# Reshaping a nanobody against a tick thyropin

The target is a putative thyropin from the tick Amblyomma cajennense. Its binding site combines helix, strands and loops, with hydrophobic patches and several charged side chains.

Target sequence: MTRSAPWVLVTFALIGYIYCAHTGETDCQRRRRNEQRATRNLTGLLVPECDERGEYKAIQCFGEVVGGGRPFCACYDREFGQIKGPSRKLRSCNCVREHYEWERRRGANRGDEPRCNGTSGEYNPVQCSTDQHWCVDSDTGALLGNKQAGGCSSDLSHISCGTRRL

Starting binder, a 118-residue nanobody: QVQLVETGGGLVQAGGSLRLSCATSGFTGSPFYMGWYRQAPGKERELVASIYSDGIIKYADSVKGRFTISRDNAKNTISLEMNSLKPDDTAVYYCNIVYMSDFGERNWGQGTQVTVSS

This is the structural model for those sequences.
């Protein structure tokens, strides 16, 4: 039995082992199960959504829409939960989560800092590096068009990424 | 650890009024959501009224115009004023609070019985 591992594994895993070995669940899956059990048959308010790998989806929205308004949403990291919000003004959390991960990366693979709208959580329309700028989709961060010369130190305030602006 | 205590339940005749209160202790964060729920015998727990941190309030259709939810941050309480009570309002009433810092975590009280006689 693999559970006869050295005392170091037993000691380190004593608290975490009980949680992990009991279910094999991620934090998201555990919270989802606990909320569904605690609120059985209630209109779901605070049941988190998990992806196929059991990680939190980046945006978590709760409650019913009132009068055509928006629900309260929060941005979640993949493993441990809330990193921004709750707010009714959040529209996307992909940029917010990418920025959170960027802050934690080190070395040559850190990449460019994603530029996010602090209110909506969306990608700012113009992204930049040391020497280039480009337009992106506000939800996905996907490149729109081509990268152009002029980095973050340039005056980019005049750049229009209005792909379908009136 | 947050503790919730519901009070103000009791026996009342139809048409009467009650005021429920939910007191919090050990509260260290800001409330994001506060709600009143009820559960009648043999029925599922249902939302009665809720208030969000931005002041948005919701009521179940069955209680609109009769019940009023409010909060008092100075007293650290949330209340439900129940007027024009009907026998169908008979249930155990529970409060629930969700905090900004623990978004998604629920806190339930023990409940308070409300009985409306015809």
């Amino acid at each position: 039995m693999t559970r006869s591992a050295p005392w170091v594994l037993v000691t380190f895993a004593l608290i975490g082992y009980i949680y992990c070995a009991h279910t094999g669940e991620t934090d998201c899956q555990r919270r989802r199960r606990n909320e569904q059990r605690a609120t059985r048959n209630l209109t779901g308010l605070l049941v988190p959504e998990c992806d196929e790998r059991g990680e939190y989806k980046a945006i978590q929205c709760f409650g019913e829409v009132v009068g055509g308004g928006r629900p309260f949403c929060a941005c979640y990291d993949r493993e441990f939960g809330q990193i921004k919000g709750p707010s009714r003004k959040l529209r996307s959390c992909n940029c917010v989560r990418e920025h959170y991960e960027w802050e934690r990366r080190r070395g040559a693979n850190r990449g460019d800092e994603p530029r996010c709208n602090g209110t909506s959580g969306e990608y700012n329309p113009v992204q930049c590096s040391t020497d280039q700028h480009w337009c992106v989709d506000s939800d996905t961060g996907a490149l729109l068009g081509n990268k152009q010369a002029g980095g973050c130190s340039s005056d980019l305030s005049h750049i229009s990424c209005g792909t379908r602006r009136l | 650890q947050v503790q919730l205590v519901e009070t103000g339940g009791g026996l009342v005749q139809a048409g009467g009024s009650l005021r429920l209160s939910c007191a919090t202790s050990g509260f260290t964060g800001s409330p994001f959501y506060m709600g009143w729920y009820r559960q009648a015998p043999g029925k599922e727990r249902e939302l009665v009224a809720s208030i969000y941190s931005d002041g948005i309030i919701k009521y179940a259709d069955s209680v609109k115009g009769r019940f009023t939810i409010s909060r008092d941050n100075a007293k650290n309480t949330i209340s439900l004023e129940m007027n024009s009570l009907k026998p169908d309002d008979t249930a155990v009433y529970y409060c629930n609070i969700v905090y900004m810092s623990d978004f998604g975590e629920r806190n339930w009280g023990q409940g308070t019985q409300v009985t409306v006689s015809s």

Every structure and binding effect described here is computed, not measured. Numbering runs sequentially along each chain, with no antibody scheme.

At the start, the binder's F32 in CDR1 and Y52 in CDR2 rest on target F72, while its F103 in CDR3 lies among target L46, F62, A74, Y76 and P86. Each candidate makes two swaps in the parent, the best binder so far, so its outcome belongs to the pair.

## 1. Positions 58 and 104

Does swapping K to Y at position 58 and G to L at position 104 hurt binding?

No, it is predicted to help. In CDR3, glycine only grazes the target, whereas L104 nestles against target R31, L46, P48, Y56 and Y76, with a backbone hydrogen bond to Y76. In CDR2, Y58 gives up lysine's salt bridge to target E64 and finds no steady partner. Filling a largely hydrophobic patch probably outweighs that loss. This candidate becomes the parent.

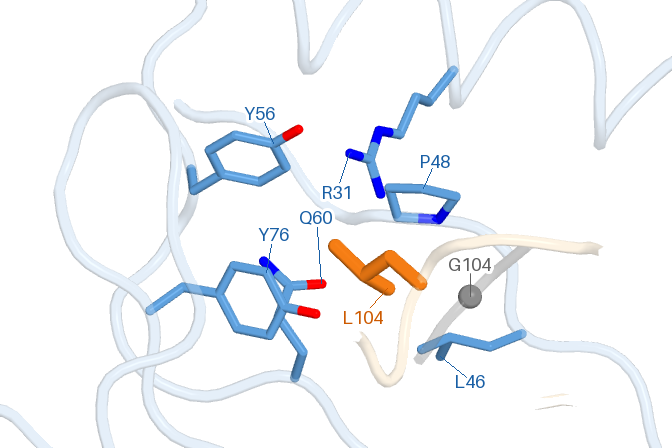
G to L at position 104, with the old residue gray, the new one orange, and target R31, L46, P48, Y56, Q60 and Y76 blue. Only one of the repeated predictions is pictured each time, with dashes for its possible hydrogen bonds; the description keeps to bonds found in a majority of the models.

## 2. Positions 33 and 104

With Y to L at position 33 and L to F at position 104, does the candidate bind less well than the parent?

Yes, less well, by prediction. In CDR1, L33 keeps target F62 but loses G44. F104 reaches target V47 and Q60 but gives up R31, Y56 and the backbone hydrogen bond to Y76. A rigid ring may fit this patch less comfortably than leucine. The parent stays.

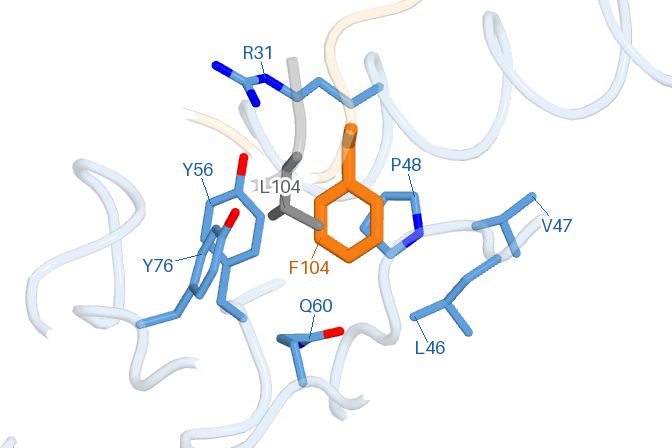
L to F at position 104, among target L46, V47, P48, Y56, Q60 and Y76.

## 3. Positions 32 and 52

Are F to D at position 32 and Y to H at position 52 a gain or a loss for binding?

Seemingly a loss, as computed, and neither is kept. In the parent, both rings lean on target F62 and F72, and F32 also meets target P86. The candidate cannot be placed reliably, but more polar side chains plausibly cover this greasy surface poorly.

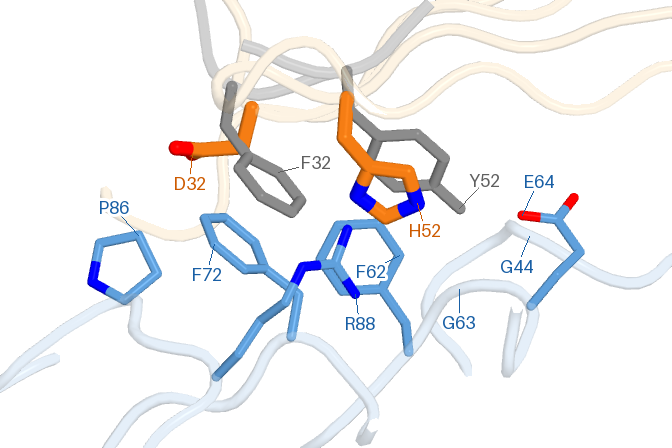
F to D at position 32 and Y to H at position 52, near target F62, F72 and P86.

## 4. Positions 32 and 103

With F to G at position 32 and F to L at position 103, does the binder hold on more tightly?

Seemingly not; its predicted grip loosens greatly, and the parent stands. Both original rings touch target F62, F72 and P86, and F103 extends to target L46, C73, A74 and Y76. The new arrangement is uncertain, though removing so much hydrophobic bulk could leave gaps.

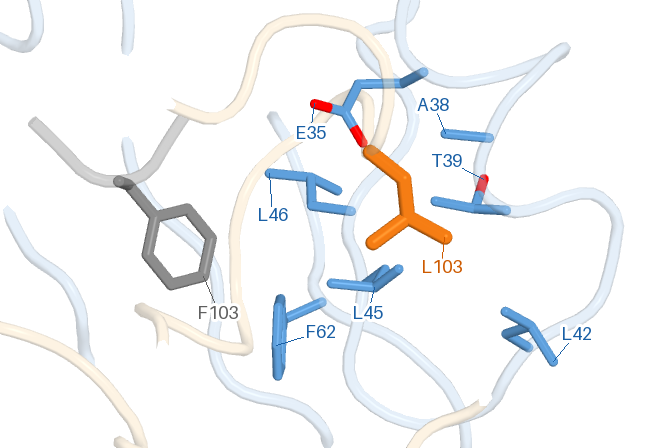
F to L at position 103, with the candidate laid onto the parent's pose, near target L42, L45, L46 and F62.

## 5. Positions 32 and 56

Is the effect on affinity of F to Y at position 32 and I to Q at position 56 positive, negative or null?

Strongly negative in the prediction, so both are dropped. The parent's F32 sits on target F62, F72 and P86, and its I56 in CDR2 touches target V66. Both swaps bring polar groups to nonpolar contacts, a possible cause that no dependable pose is available to support.

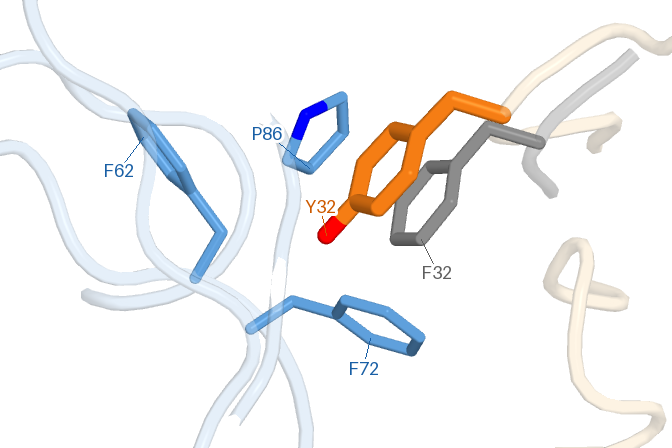
F to Y at position 32, beside target F62, F72 and P86.

## 6. Positions 54 and 102

Does swapping D to W at position 54 and D to H at position 102 hurt binding?

Yes, it badly hurts predicted binding. The parent's D54 in CDR2 forms a salt bridge with target R88 and touches F72. Its D102 in CDR3 pairs with target R31 and hydrogen-bonds to Y76. The candidate's contacts are unresolved, but losing the acidic partners of two arginines is a likely cost. The parent remains.

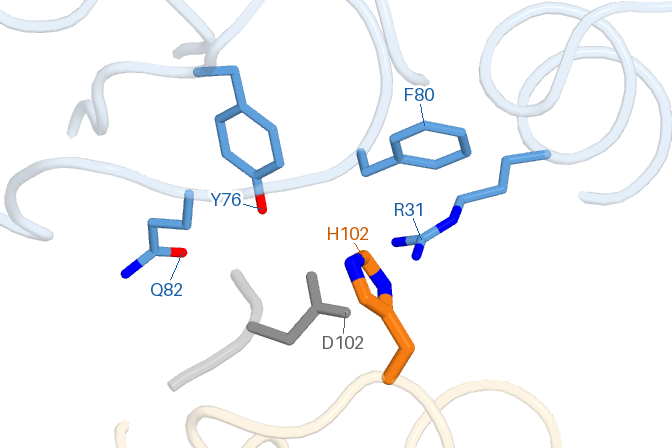
D to H at position 102, with the candidate laid onto the parent's pose, near target R31, Y76, F80 and Q82.

## 7. Positions 32 and 103

With F to M at position 32 and F to K at position 103, does the candidate bind less well than the parent?

No, about as well in the model, though it does not replace the parent. M32 touches target F62, Q82 and P86, while K103 leaves the hydrophobic patch and merely brushes target R31 and E79. The binder shifts: its M100 loses target Q82 and P86, its N96 and V98 gain target L45, and its W108 hydrogen-bonds to the backbone of target A38. These new contacts may offset the losses.

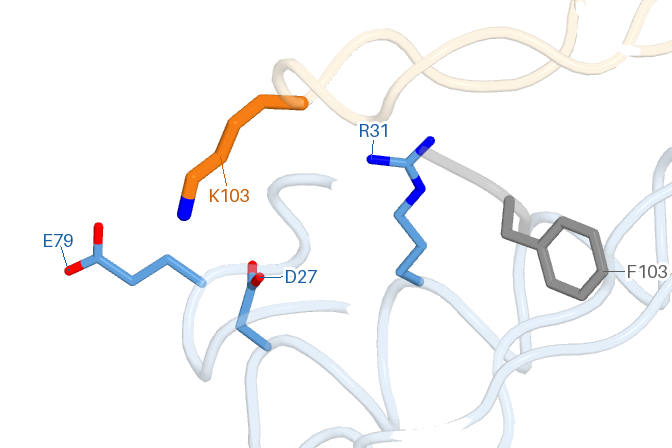
F to K at position 103, with the parent laid onto the new pose, near target D27, R31 and E79.

## 8. Positions 32 and 103

Do F to Y at position 32 and F to Y at position 103 amount to a gain or a loss?

Seemingly a large loss in computed binding, so the parent is retained. Each swap adds just a hydroxyl to a ring lying against target F62, F72 and P86. Burying a hydroxyl takes room and a hydrogen-bond partner, which may be lacking here, although no trustworthy pose emerges.

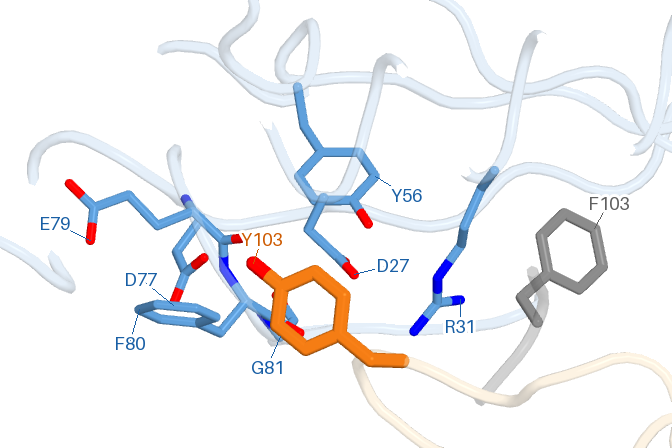
F to Y at position 103, with the candidate laid onto the parent's pose, near target D27, R31, Y56 and E79.

## 9. Positions 103 and 106

With F to I at position 103 and R to N at position 106, does the binder hold on more tightly?

Seemingly yes, by prediction, and this becomes the parent. I103 keeps target L46, A74, Y76 and P86 and the backbone hydrogen bonds to Y76 and Q82, but releases F62, F72 and C73. Further along CDR3, N106 trades arginine's salt bridge with target E35 for a hydrogen bond and loses L45 and L46. The contacts alone do not explain the gain.

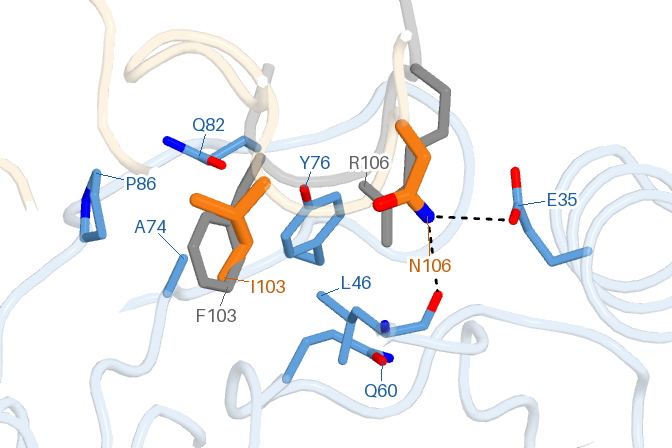
F to I at position 103 and R to N at position 106, with target E35, L46, A74, Y76, Q82 and P86.

## 10. Positions 33 and 54

Is the effect of Y to F at position 33 and D to N at position 54 positive, negative or null?

Sharply negative for predicted affinity, and the parent stays. Its Y33 touches target F62, and its D54 meets target F72 and R88. Asparagine has aspartate's shape without its charge, so the salt bridge may matter. With the new pose uncertain, the missing tyrosine hydroxyl could also be responsible.

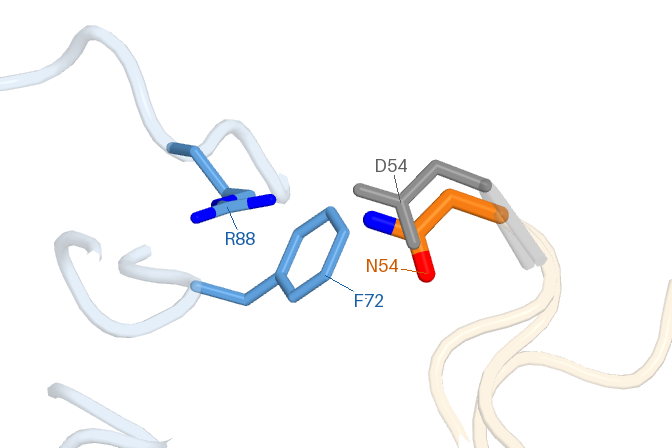
D to N at position 54, beside target F72 and R88.

## 11. Positions 58 and 104

Does swapping Y to K at position 58 and L to F at position 104 hurt binding?

Yes, it hurts modelled binding, and neither swap is kept. K58 regains the salt bridge to target E64, replacing the contact that Y58 now makes with target V66. F104 again loses target Y56 and the backbone hydrogen bond to Y76, and binder I103 loses its own bond to Y76. The repetition suggests that the ring unsettles CDR3.

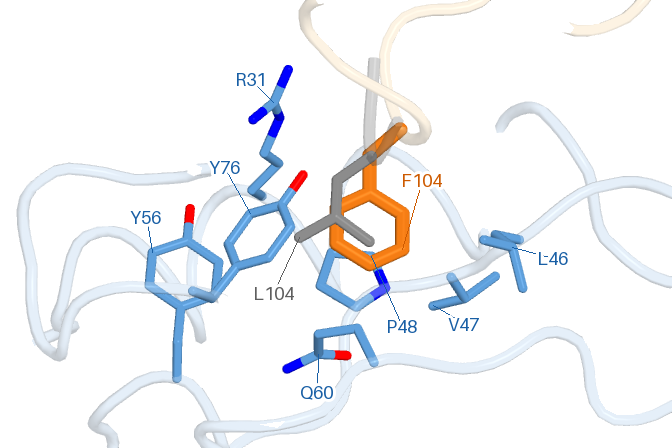
L to F at position 104, with target L46, V47, P48, Y56, Q60 and Y76.

## 12. Positions 54 and 98

With D to T at position 54 and V to T at position 98, does the candidate bind less well than the parent?

Yes, far less well, as computed. T54 lacks the charge that pairs with target R88, and T98 puts a hydroxyl where the CDR3 valine touches target F62. Either could be costly, but the candidate's placement is too doubtful to tell. The parent carries on.

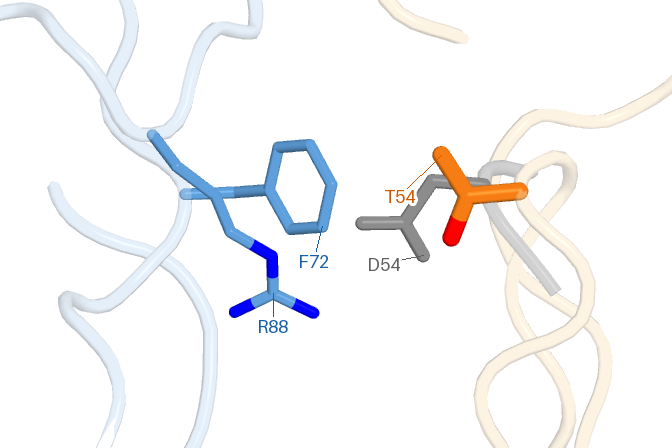
D to T at position 54, with the candidate laid onto the parent's pose, beside target F72 and R88.

## 13. Positions 52 and 102

Would you call Y to D at position 52 and D to H at position 102 a gain or a loss?

Seemingly a heavy loss in predicted binding, so both are discarded. D52 keeps target F72 and gains a salt bridge to R88, but loses F62. H102 gives up the links to target R31 and Y76 and only skims Q82. Another acid near R88 apparently cannot repay these losses.

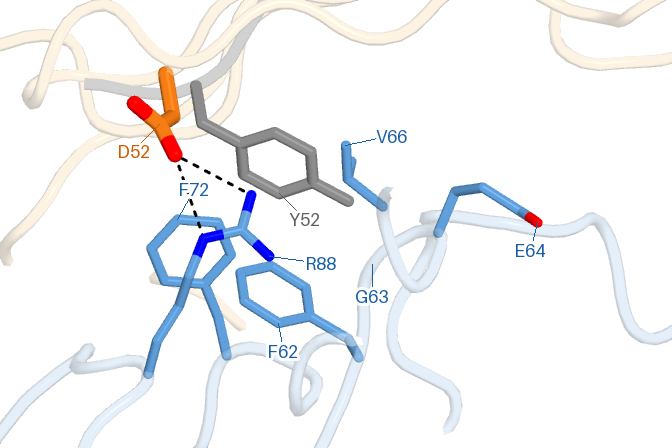
Y to D at position 52, near target F62, V66, F72 and R88.

## 14. Positions 56 and 100

With I to T at position 56 and M to A at position 100, does the binder hold on more tightly?

Seemingly yes, in the model, making this the new parent. I56 has only glancing contact with target V66 and R88, whereas T56 hydrogen-bonds to R88. In CDR3, A100 preserves the backbone hydrogen bond to target Q82 and the contact with P86. The new polar link may help, and methionine's length appears dispensable.

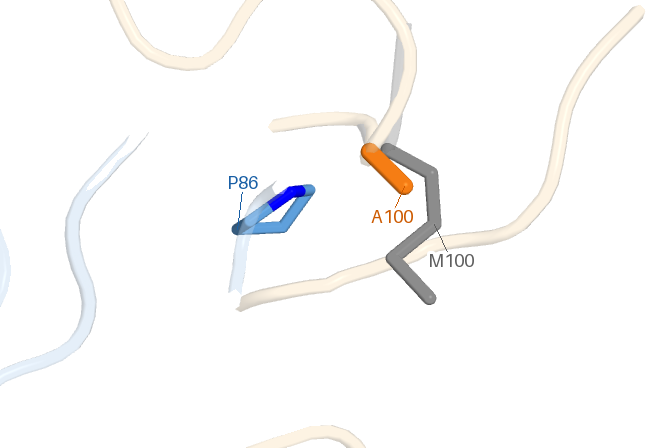
M to A at position 100, beside target P86.

## 15. Positions 52 and 105

Is the effect of Y to I at position 52 and E to Q at position 105 positive, negative or null?

Positive for expected affinity, and both are carried forward. I52 keeps target F72 and adds V66, while binder Y33 gains target V66 and binder T56 gains target G67. A compact hydrophobic side chain may let this target loop settle closer. Position 105 in CDR3 scarcely reaches target R31 before or after.

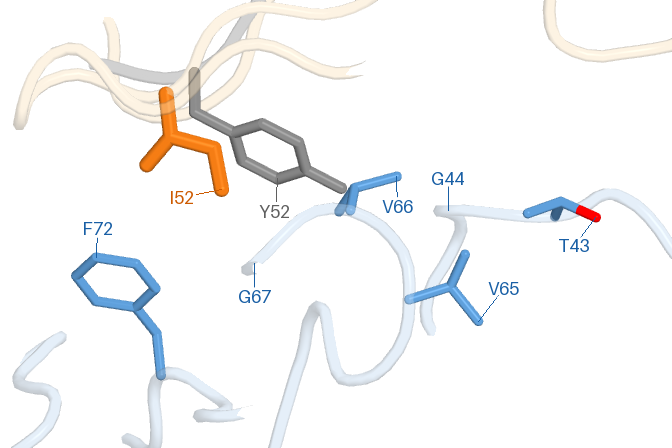
Y to I at position 52, near target V65, V66, G67 and F72.

## 16. Positions 31 and 101

Does swapping P to I at position 31 and S to D at position 101 hurt binding?

No, predicted binding is essentially unchanged, and the parent stays. Before and after, position 31 in CDR1 has no lasting contact and position 101 in CDR3 only grazes target Q82, which probably explains the tolerance. Binder Y33 loses target V66 and binder A100 loses target P86 without evident cost.

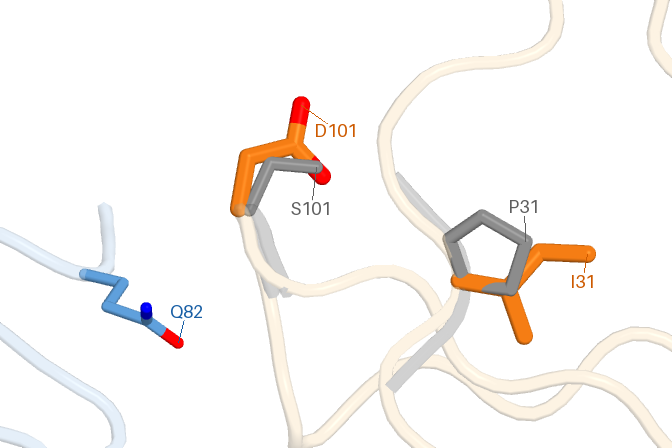
P to I at position 31 and S to D at position 101, with target Q82.

## 17. Positions 32 and 50

With F to Y at position 32 and S to K at position 50, does the candidate bind less well than the parent?

Yes, much less well, by prediction, so it is set aside. Y32 keeps target F72 and P86 but loses F62. In CDR2, where serine hardly reaches target V66, K50 hydrogen-bonds to the backbone of target G44. Binder Y33 moves from target V66 to F72, and binder D54 and T56 lose packing contacts, suggesting that the larger side chains disturb the fit.

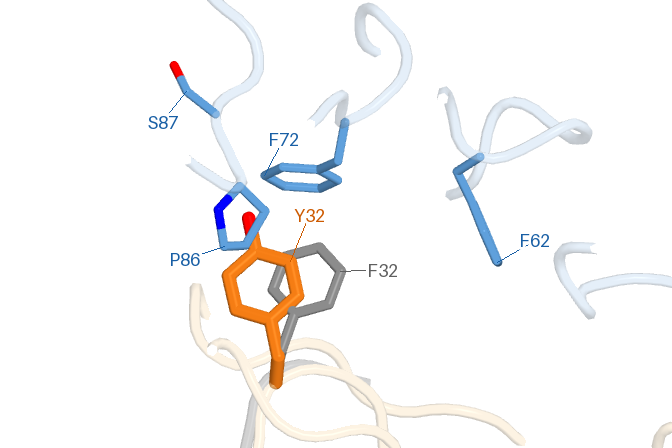
F to Y at position 32, beside target F62, F72, P86 and S87.

## 18. Positions 32 and 33

Are F to D at position 32 and Y to S at position 33 a gain or a loss?

Seemingly a large loss in computed binding, and the parent stands. Its two rings cover target F62, V66, F72 and P86. The candidate sits differently, with D32 meeting target S87 and K89 and S33 hydrogen-bonding to the backbone of target P86. These polar links seem a poor substitute for hydrophobic packing.

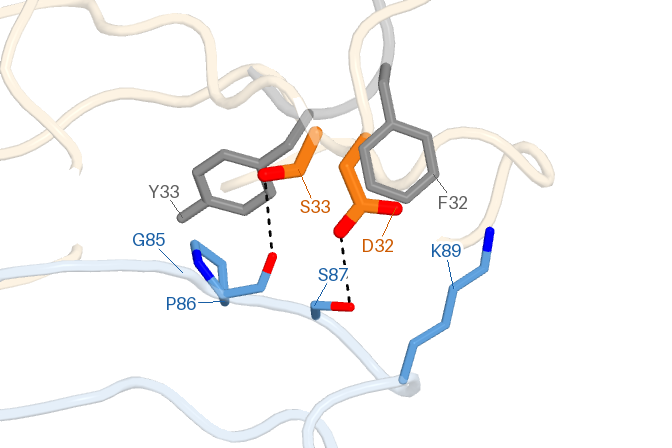
F to D at position 32 and Y to S at position 33, with the parent laid onto the new pose, near target G85, P86, S87 and K89.

## The best design

Candidate 15 is the best overall, with a confidently modelled interface and far better predicted binding than the start. It combines the swaps of candidates 1, 9, 14 and 15.

Its sequence: QVQLVETGGGLVQAGGSLRLSCATSGFTGSPFYMGWYRQAPGKERELVASIISDGTIYYADSVKGRFTISRDNAKNTISLEMNSLKPDDTAVYYCNIVYASDILQNNWGQGTQVTVSS

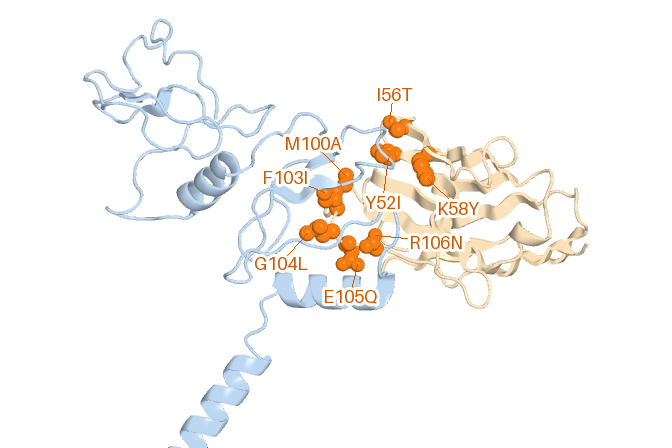
The whole final complex, with the target pale blue, the binder pale orange, and side chains that differ from the start as orange spheres.

## What does this target want from a binder?

The predictions favor well-fitted hydrophobic side chains flanked by acids, though paired swaps make each position's role an inference.

In CDR3, they favor I103 and L104 against the target surface around L46 and Y76, with backbone hydrogen bonds to target Y76 and Q82. Alanine suffices at binder position 100, and N106 offers target E35 a hydrogen bond. Across CDR1 and CDR2, they favor F32, Y33 and I52 over target F62, V66, F72 and P86. Binder D54 and T56 engage target R88, and binder D102 pairs with target R31. The framework's Y37 and W108, never swapped, cover target L42 and L45.

The predictions argue against tyrosine, aspartate or glycine at binder position 32, phenylalanine at 104, and removing the charge at 54 or 102. They also discourage buying a new salt bridge at the expense of hydrophobic fit or the backbone hydrogen bonds of CDR3.